Mutating a nanobody against a DUF2283 domain-containing protein

The target was a bacterial DUF2283 domain-containing protein: MATVTKPSTKTQQIIARVLDIGRQIAQLGNEDIWLSYDREADVLYVNFGNRQKATDTIALNEIGVLLRYQGKKLVGITVLEVSKRVKGEQG

The starting nanobody, numbered sequentially along its chain, was: QVQLQESGGGLVQAGGSLRLSCKASGIIFSDLRMTWYRQAPGKERELVALIADTGTIYTVDSVKGRFTISRDNVQNTVYLEMNNLKPEDTAVYYCNAYNHLLNESYWGQGTQVTVSS

Structure prediction before any mutation:
């Protein structure tokens, strides 16, 4: 039986975070979900289904989030200043 | 190719006003979310204000009531009207554009704003 090389402790921690992220993403709905993080702008884009042009955008100013709608359908969420958010803000 | 050109920066005394412009070319401007960022020496780049392709505005608290972002889709230009300027507003101001259909982001070269006390 070949010896399987175990990932490093840092890699194991990354895997645990990715698995948790995956579980939560799967709970967002029944559409494909596309995530893109723009490191230079520090913005996370969440798209539901295909990338679509919005007819309306609503800014949730207090939490720095933009909701993108096509008609009444939520087609995307934009999270601003992602890296500047403190642990525990989910509340 | 896509180009963003900022203008309108300069030296101004505290309490003064400036209007920044950013003209876009080589892309469909009406599809773009336009954002102003700024970066002071030795500090991280920070968001200032944005205006969505649909016209919705977001402005950070530190400049709310003093800065106003707007867009002119005929002139392919986004503006940042800056009033009651303070020395802490001194920075290079960058125009950023995002096209959500292409998942592409573009940056201008920046324009210096200096507010003397």
């Amino acid at each position: 039986m070949a010896t399987v090389t175990k990932p490093s402790t840092k890699t194991q921690q990354i895997i645990a975070r990715v698995l948790d992220i995956g579980r939560q993403i799967a709970q967002l709905g029944n559409e494909d979900i596309w995530l893109s993080y723009d490191r230079e702008a520090d913005v996370l884009y969440v798209n539901f289904g295909n990338r679509q042009k919005a007819t309306d955008t609503i800014a949730l100013n207090e939490i720095g989030v933009l909701l993108r709608y096509q008609g009444k359908k939520l087609v995307g969420i934009t999270v601003l200043e992602v890296s500047k958010r403190v642990k525990g803000e989910q509340g | 190719q896509v180009q963003l050109q900022e203008s309108g920066g300069g030296l101004v005394q505290a309490g003064g006003s400036l209007r920044l412009s950013c003209k876009a070319s080589g892309i469909i401007f009406s599809d773009l979310r336009m954002t102003w960022y700024r970066q002071a020496p030795g500090k991280e780049r920070e968001l200032v204000a944005l205006i969505a392709d649909t016209g919705t505005i977001y402005t950070v608290d530190s400049v709310k009531g003093r800065f106003t972002i707007s867009r002119d889709n005929v002139q392919n230009t986004v503006y940042l009207e800056m009033n009651n300027l303070k020395p802490e507003d001194t920075a290079v101001y960058y125009c950023n554009a995002y096209n959500h259909l292409l998942n592409e982001s573009y940056w201008g070269q920046g324009t210096q704003v200096t507010v003397s006390s």

All structures and mutation effects described here were computed predictions, not measurements.

1. The first candidate was D31S+Y98D. In the starting design, which served as the initial template, Asp31 of CDR1 formed a salt bridge with target Lys53, and Tyr98 of CDR3 rested against target Tyr45. The pair ranked far lower, and the binder could not be placed reliably. Losing the salt bridge or bringing an acid near target Asp38 might have been responsible, but the effects could not be separated.

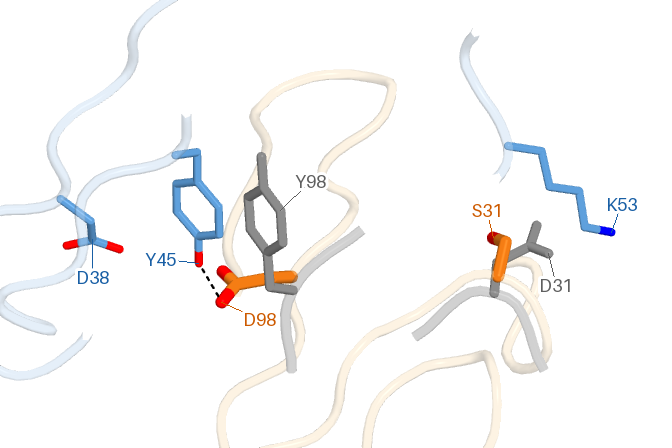
D31S+Y98D near target Asp38, Tyr45 and Lys53, with old side chains in gray, new ones in orange and target residues in blue. Dashes in these pictures mark polar contacts in a single prediction; the description keeps to bonds found in a majority of the models.

2. T54A+Y58E changed CDR2. Binder Thr54 hydrogen-bonded to target Thr57 and also touched Ala54 and Asp56 there, while binder Tyr58 lay against target Asn61, Gly64 and Leu80. This candidate came out behind in the prediction, with its binding mode uncertain. Alanine lacks the hydrogen-bonding hydroxyl, and glutamate would put a charge on a partly nonpolar surface, so either may have contributed.

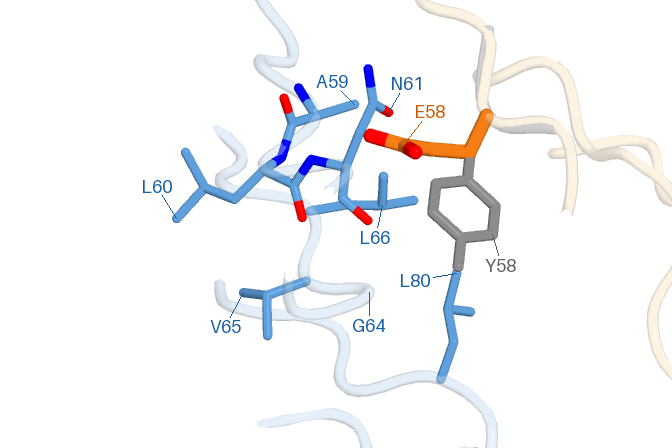
Y58E, laid onto the template's pose, with target Asn61, Gly64, Leu66, Leu80 and their neighbors.

3. S105E replaced a CDR3 serine that hydrogen-bonded to target Asp38. The mutation was expected to hurt, and no dependable complex emerged. Serine can donate a hydrogen bond to a carboxylate, whereas the longer, negatively charged glutamate probably crowded or repelled it.

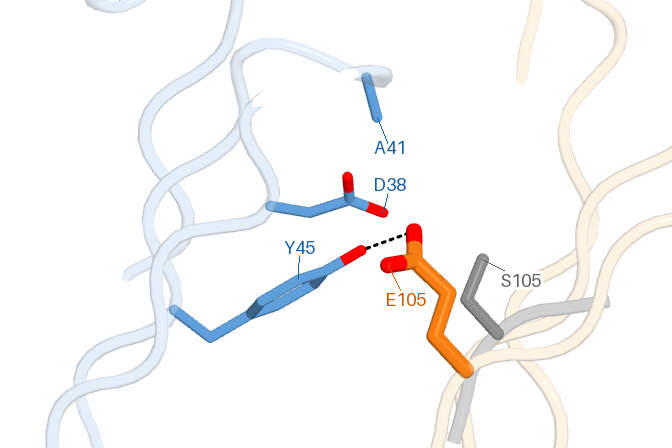
S105E beside target Asp38, Ala41 and Tyr45.

4. I57E altered a CDR2 residue that only grazed target Ala59 and Asn61. It came out ahead in the prediction and became the template. Glu57 stayed just as peripheral. Elsewhere, binder His100 gained contact with target Tyr45, while losing its contact with Lys53 and its hydrogen bond to Arg68. These changes did not clearly explain the gain.

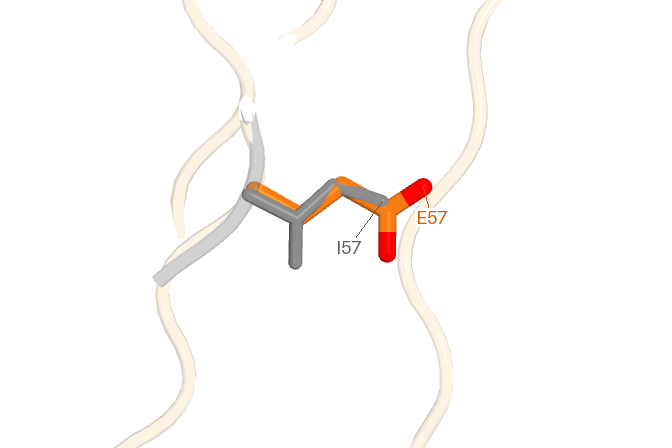
I57E on the binder, with no target residue close enough to draw.

5. In L50Q+T56S, the old Leu50 had sat against target Leu66 and Leu80, and the old Thr56 had touched target Thr57 and hydrogen-bonded to its backbone. The candidate ranked far below the template and had no trustworthy pose. Since serine keeps a hydroxyl, a polar glutamine among leucines seemed the likelier problem, although neither mutation was tested alone.

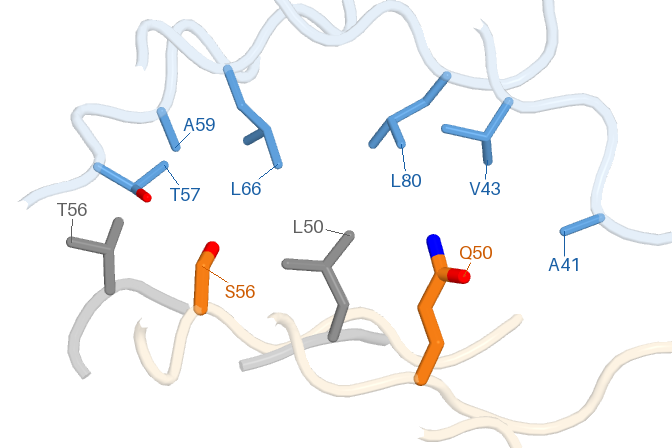
L50Q+T56S with target residues including Thr57, Leu66 and Leu80.

6. D53H changed a CDR2 aspartate in only marginal contact with target Thr57 and Arg68. It was expected to hurt badly, and the binder's position became uncertain. Such light contacts did not account for so large an effect. The aspartate may have complemented the charge of Arg68 or supported the shape of its own loop.

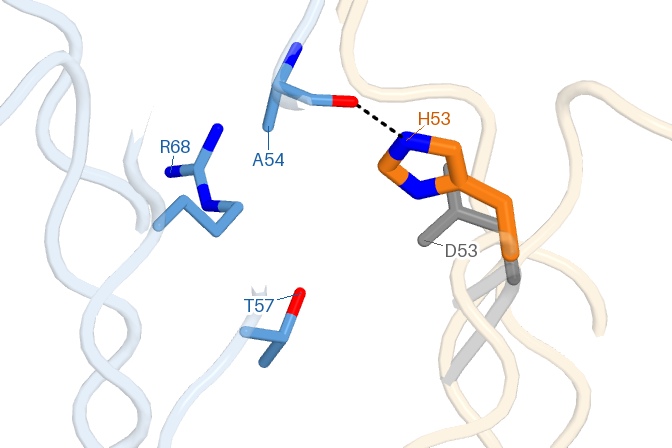
D53H near target Ala54, Thr57 and Arg68.

7. E57F+Y58L replaced Glu57, at the fringe of target Ala59 and Asn61, and Tyr58, which covered target Asn61, Gly64 and Leu80. The ranking was essentially unchanged, so the template stayed. Phe57 only skimmed target Ala59, Leu58 still reached target Asn61 and Leu80, and the backbone of binder Arg45 gained a hydrogen bond to target Lys84. Leucine apparently supplied much of the ring's nonpolar contact.

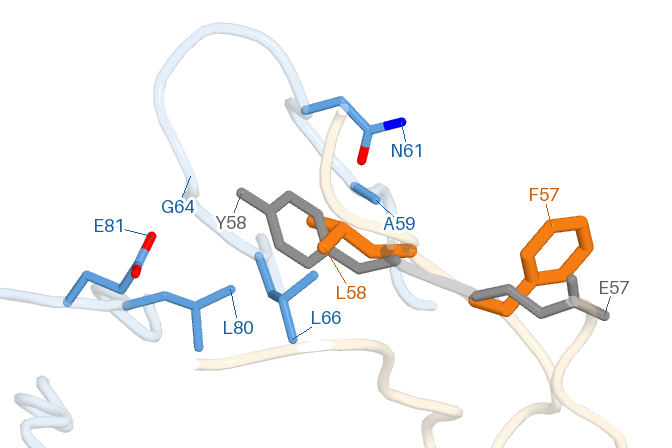
E57F+Y58L with the target surface around Ala59, Asn61, Gly64 and Leu80.

8. Y58I+Y98F exchanged both the tyrosine on target Asn61, Gly64 and Leu80 and the one on target Tyr45. This combination ranked lower. Ile58 touched target Ala59 and Leu66 instead, while Phe98 remained against Tyr45. The altered packing at position 58 or the missing hydroxyl at 98 could have been the cost.

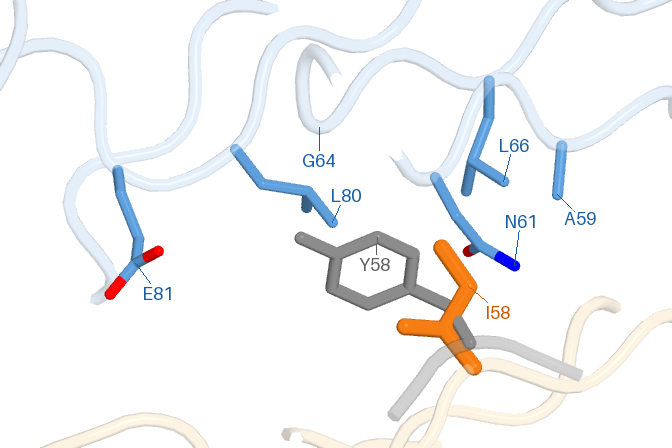
Y58I among target Ala59, Asn61, Gly64, Leu66, Leu80 and Glu81.

9. Y98N, by itself, removed the ring that leaned on target Tyr45. The prediction put it behind the template. Asn98 still touched Tyr45 and even hydrogen-bonded to it, and binder His100 regained its hydrogen bond to target Arg68, but binder Asn103 lost contact with target Arg51. The new hydrogen bonds may not have repaid the lost packing, since polar groups must give up water to form them.

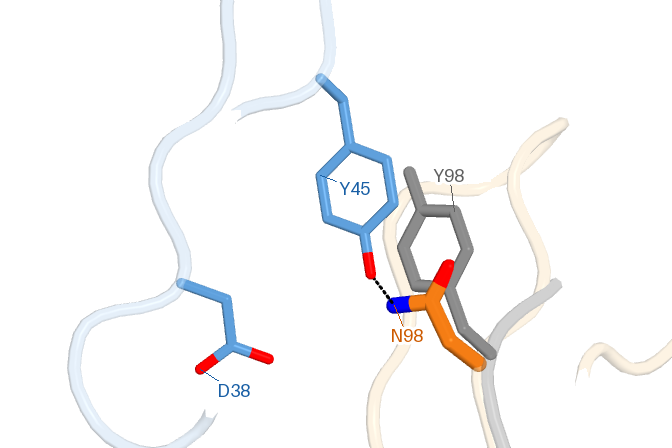
Y98N next to target Asp38 and Tyr45.

10. H100K replaced the CDR3 histidine nestled against target Tyr45 and Arg68. It ranked far lower, with no reliable placement on the target. A plausible reading was that lysine brought a positive charge close to the arginine while giving up a flat ring suited to both neighbors.

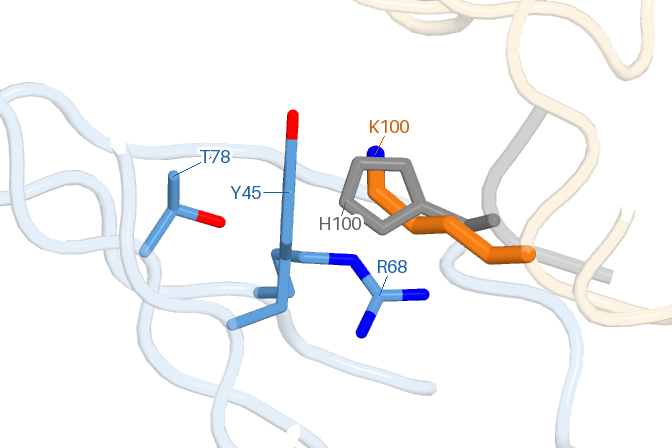
H100K with target Tyr45, Arg68 and Thr78.

11. Y58E+Y98F again changed the tyrosines facing target Asn61, Gly64 and Leu80 on one side and target Tyr45 on the other. The pair came out far behind in the prediction, and its pose was unresolved. Candidate 8 differed only in having isoleucine at 58 and had lost less ground, which suggested that this site accepted a hydrocarbon more readily than a carboxylate.

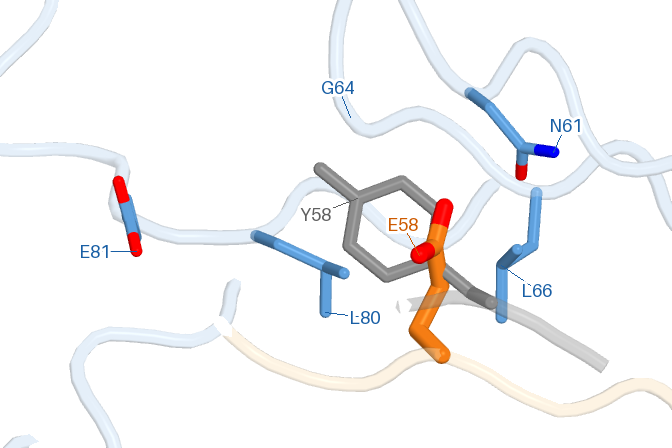
Y58E facing target Asn61, Gly64, Leu66, Leu80 and Glu81.

12. Y58I+Y98G put isoleucine in place of the tyrosine on target Asn61, Gly64 and Leu80, and deleted the side chain on target Tyr45. It ranked about level with the template and was not kept. Ile58 held the old contacts and added target Ala59 and Leu66, while Gly98 hardly reached Tyr45. Binder Arg33 traded packing on target Tyr45 for a salt bridge with Asp38, and the backbones of binder Thr59 and His100 hydrogen-bonded to target Asn61 and Asn47, respectively. Some packing on target Thr57 and Arg51 was lost. Glycine may have allowed a compensating rearrangement that phenylalanine in candidate 8 did not.

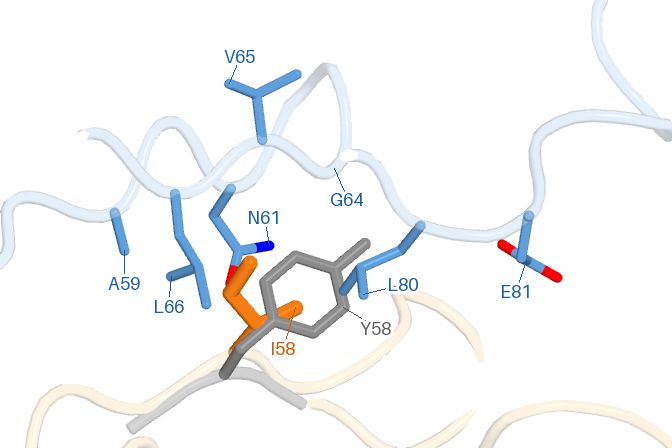
Y58I with target Ala59, Asn61, Gly64, Leu66, Leu80 and nearby residues.

13. T56L removed the threonine that touched target Thr57 and hydrogen-bonded to its backbone. It made no real difference to the prediction, and the template was retained. Leu56 lay against target Thr57 and Ala59, and binder His100 recovered its hydrogen bond to target Arg68. The threonine's hydrogen bond thus seemed replaceable, perhaps offset by these new contacts.

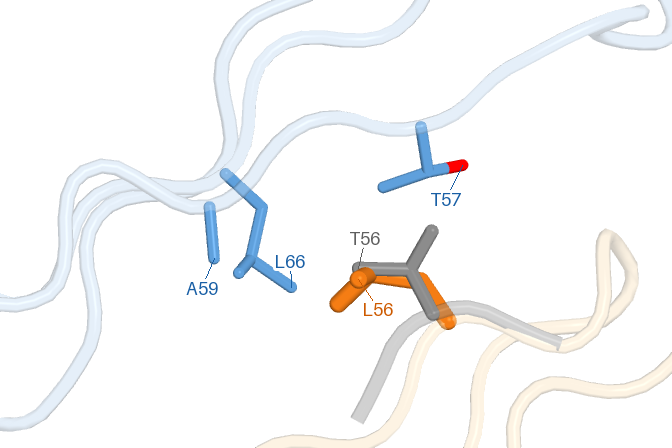
T56L beside target Thr57, Ala59 and Leu66.

14. A52S added a hydroxyl to the CDR2 alanine that sat against target Thr57. This small change was expected to hurt severely. Ser52 scarcely met Thr57, and binder Leu47 came away from target Leu80 and Glu81. Binder Arg33 stopped packing on target Tyr45 and paired with Asp38, while binder Tyr98 picked up target Ser36 and Asp38. A polar group probably fitted poorly in this snug spot, with effects that spread across the interface.

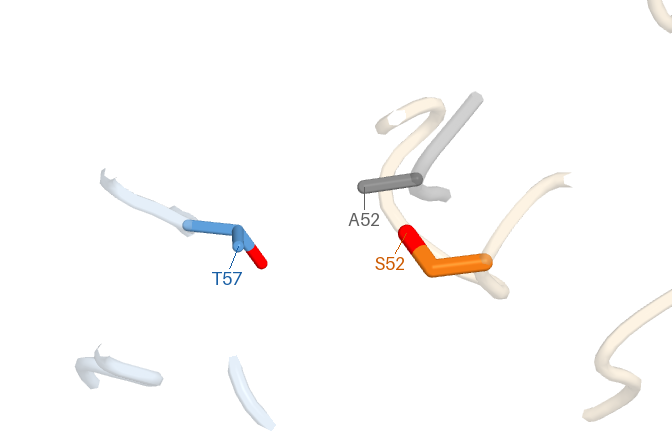
A52S and target Thr57.

15. L50F+A52N enlarged both the leucine on target Leu66 and Leu80 and the alanine on target Thr57. The candidate ranked lower. Phe50 kept both leucine contacts and Asn52 hydrogen-bonded to Thr57, but the binder shifted. Its Tyr37 and Leu47 lost packing on target Ala41 and Leu80, while its Arg33 and Arg45 formed salt bridges with target Asp38 and Glu40, respectively. The added bulk may have pushed the framework out of place.

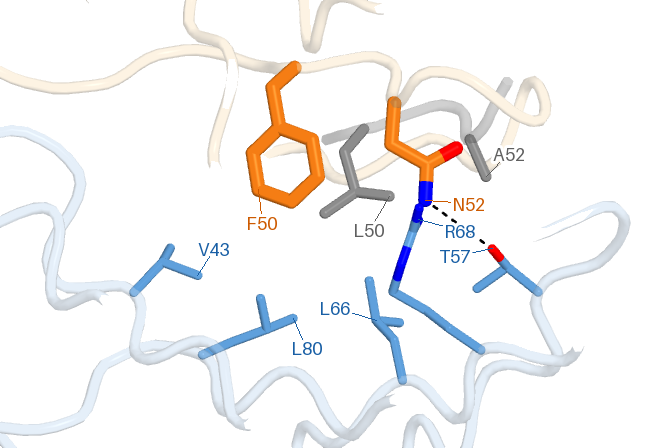
L50F+A52N with target Val43, Thr57, Leu66, Arg68 and Leu80.

16. Y58R put a positive charge where tyrosine had met target Asn61, Gly64 and Leu80. It came out behind in the prediction. Arg58 still touched Leu80, hydrogen-bonded to the Asn61 backbone and formed a salt bridge with target Glu81. However, the pose moved, bringing the same new salt bridges as in candidate 15, and binder Tyr37 lost its hold on target Ala41. Attractive local contacts apparently came at the expense of the overall fit.

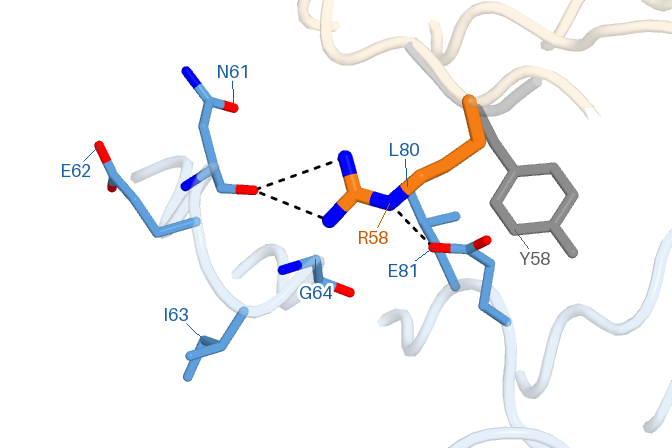
Y58R near target Asn61, Gly64, Leu80 and Glu81, with the old binder laid onto the new pose.

17. S105Y placed a large ring where serine had hydrogen-bonded to target Asp38. The ranking fell steeply, and no convincing pose was found. Tyrosine also has a hydroxyl but carries it much farther from the backbone. Together with S105E, this suggested that the position had room for only a small side chain.

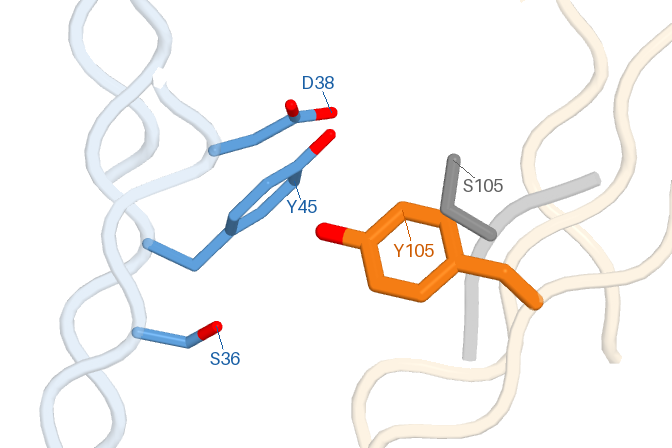
S105Y near target Ser36, Asp38 and Tyr45.

18. I28T+N103D combined a mutation of CDR1 Ile28, which had no consistent target contact, with one of CDR3 Asn103, which hydrogen-bonded to target Ser36 and touched Arg51. The pair was expected to help, and both mutations joined I57E in the template. Asp103 kept the old contacts and added a salt bridge with Arg51, while Thr28 still had no lasting partner. Adding a complementary charge without changing shape was the likely benefit, though no candidate isolated it from I28T.

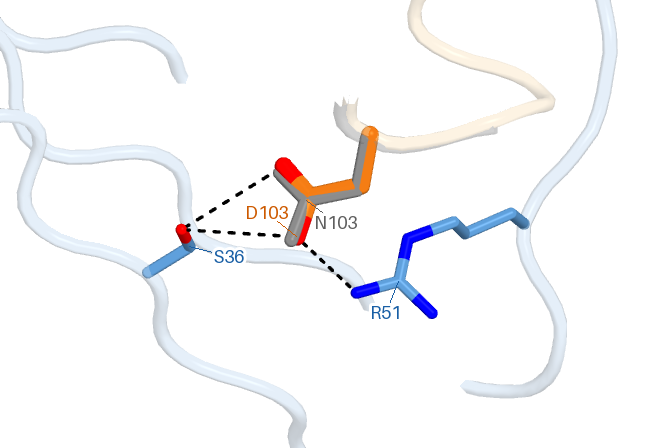
N103D with target Ser36 and Arg51.

19. R33Q changed the CDR1 arginine that lay against target Tyr45 and hydrogen-bonded to it. It ranked higher than the updated template and was kept. Gln33 preserved the hydrogen bond without the packing, and binder Thr54 gained packing against target Thr57. A shorter, neutral side chain may have let CDR2 settle more closely.

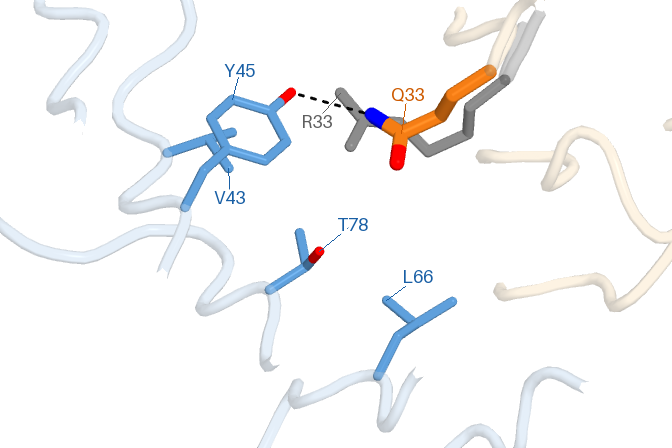
R33Q among target Val43, Tyr45, Leu66 and Thr78.

The best design carried I28T+R33Q+I57E+N103D, ranked far higher than the start and had a confidently predicted interface: QVQLQESGGGLVQAGGSLRLSCKASGITFSDLQMTWYRQAPGKERELVALIADTGTEYTVDSVKGRFTISRDNVQNTVYLEMNNLKPEDTAVYYCNAYNHLLDESYWGQGTQVTVSS

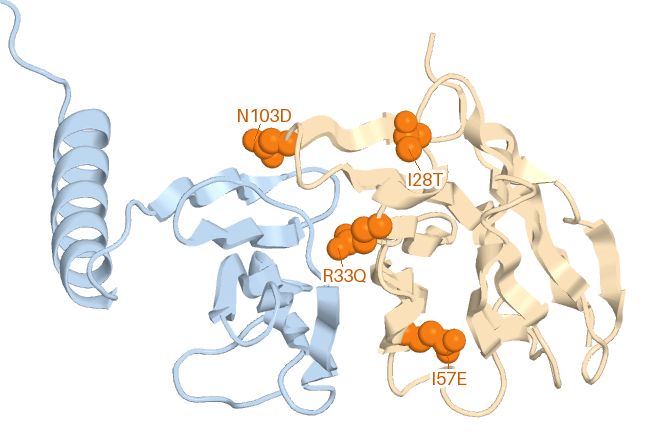
The whole final complex, with the target in pale blue, the binder in pale orange and the side chains of I28T+R33Q+I57E+N103D as orange spheres.

Overall, the predictions favored a binder whose CDR2 fitted closely, with a nonpolar Leu50 on target Leu66 and Leu80, a small Ala52 and a hydrogen-bonding Thr54 on target Thr57, and Asp53 retained. Binder position 58 suited an uncharged, largely hydrophobic side chain near target Leu80, with leucine or isoleucine matching tyrosine only in certain combinations. Position 56 accepted leucine as well as threonine, and the peripheral position 57 preferred glutamate to isoleucine for unclear reasons.

Around target Tyr45, the favored binder residues were a neutral, hydrogen-bonding Gln33 and the rings of His100 and Tyr98, although the last was dispensable when glycine accompanied Ile58. The best design also set Asp31 and Asp103 opposite target Lys53 and Arg51, and the small donor Ser105 beside target Asp38. Its framework Tyr37, Leu47 and Trp107 and its CDR3 Leu101 carried further contacts but were never varied.

The predictions argued against either charge at binder position 58, lysine at 100, larger side chains at 105, and added polarity or bulk around 50 and 52. They favored mutations that preserved the existing fit over those that gained a hydrogen bond or salt bridge by moving the binder.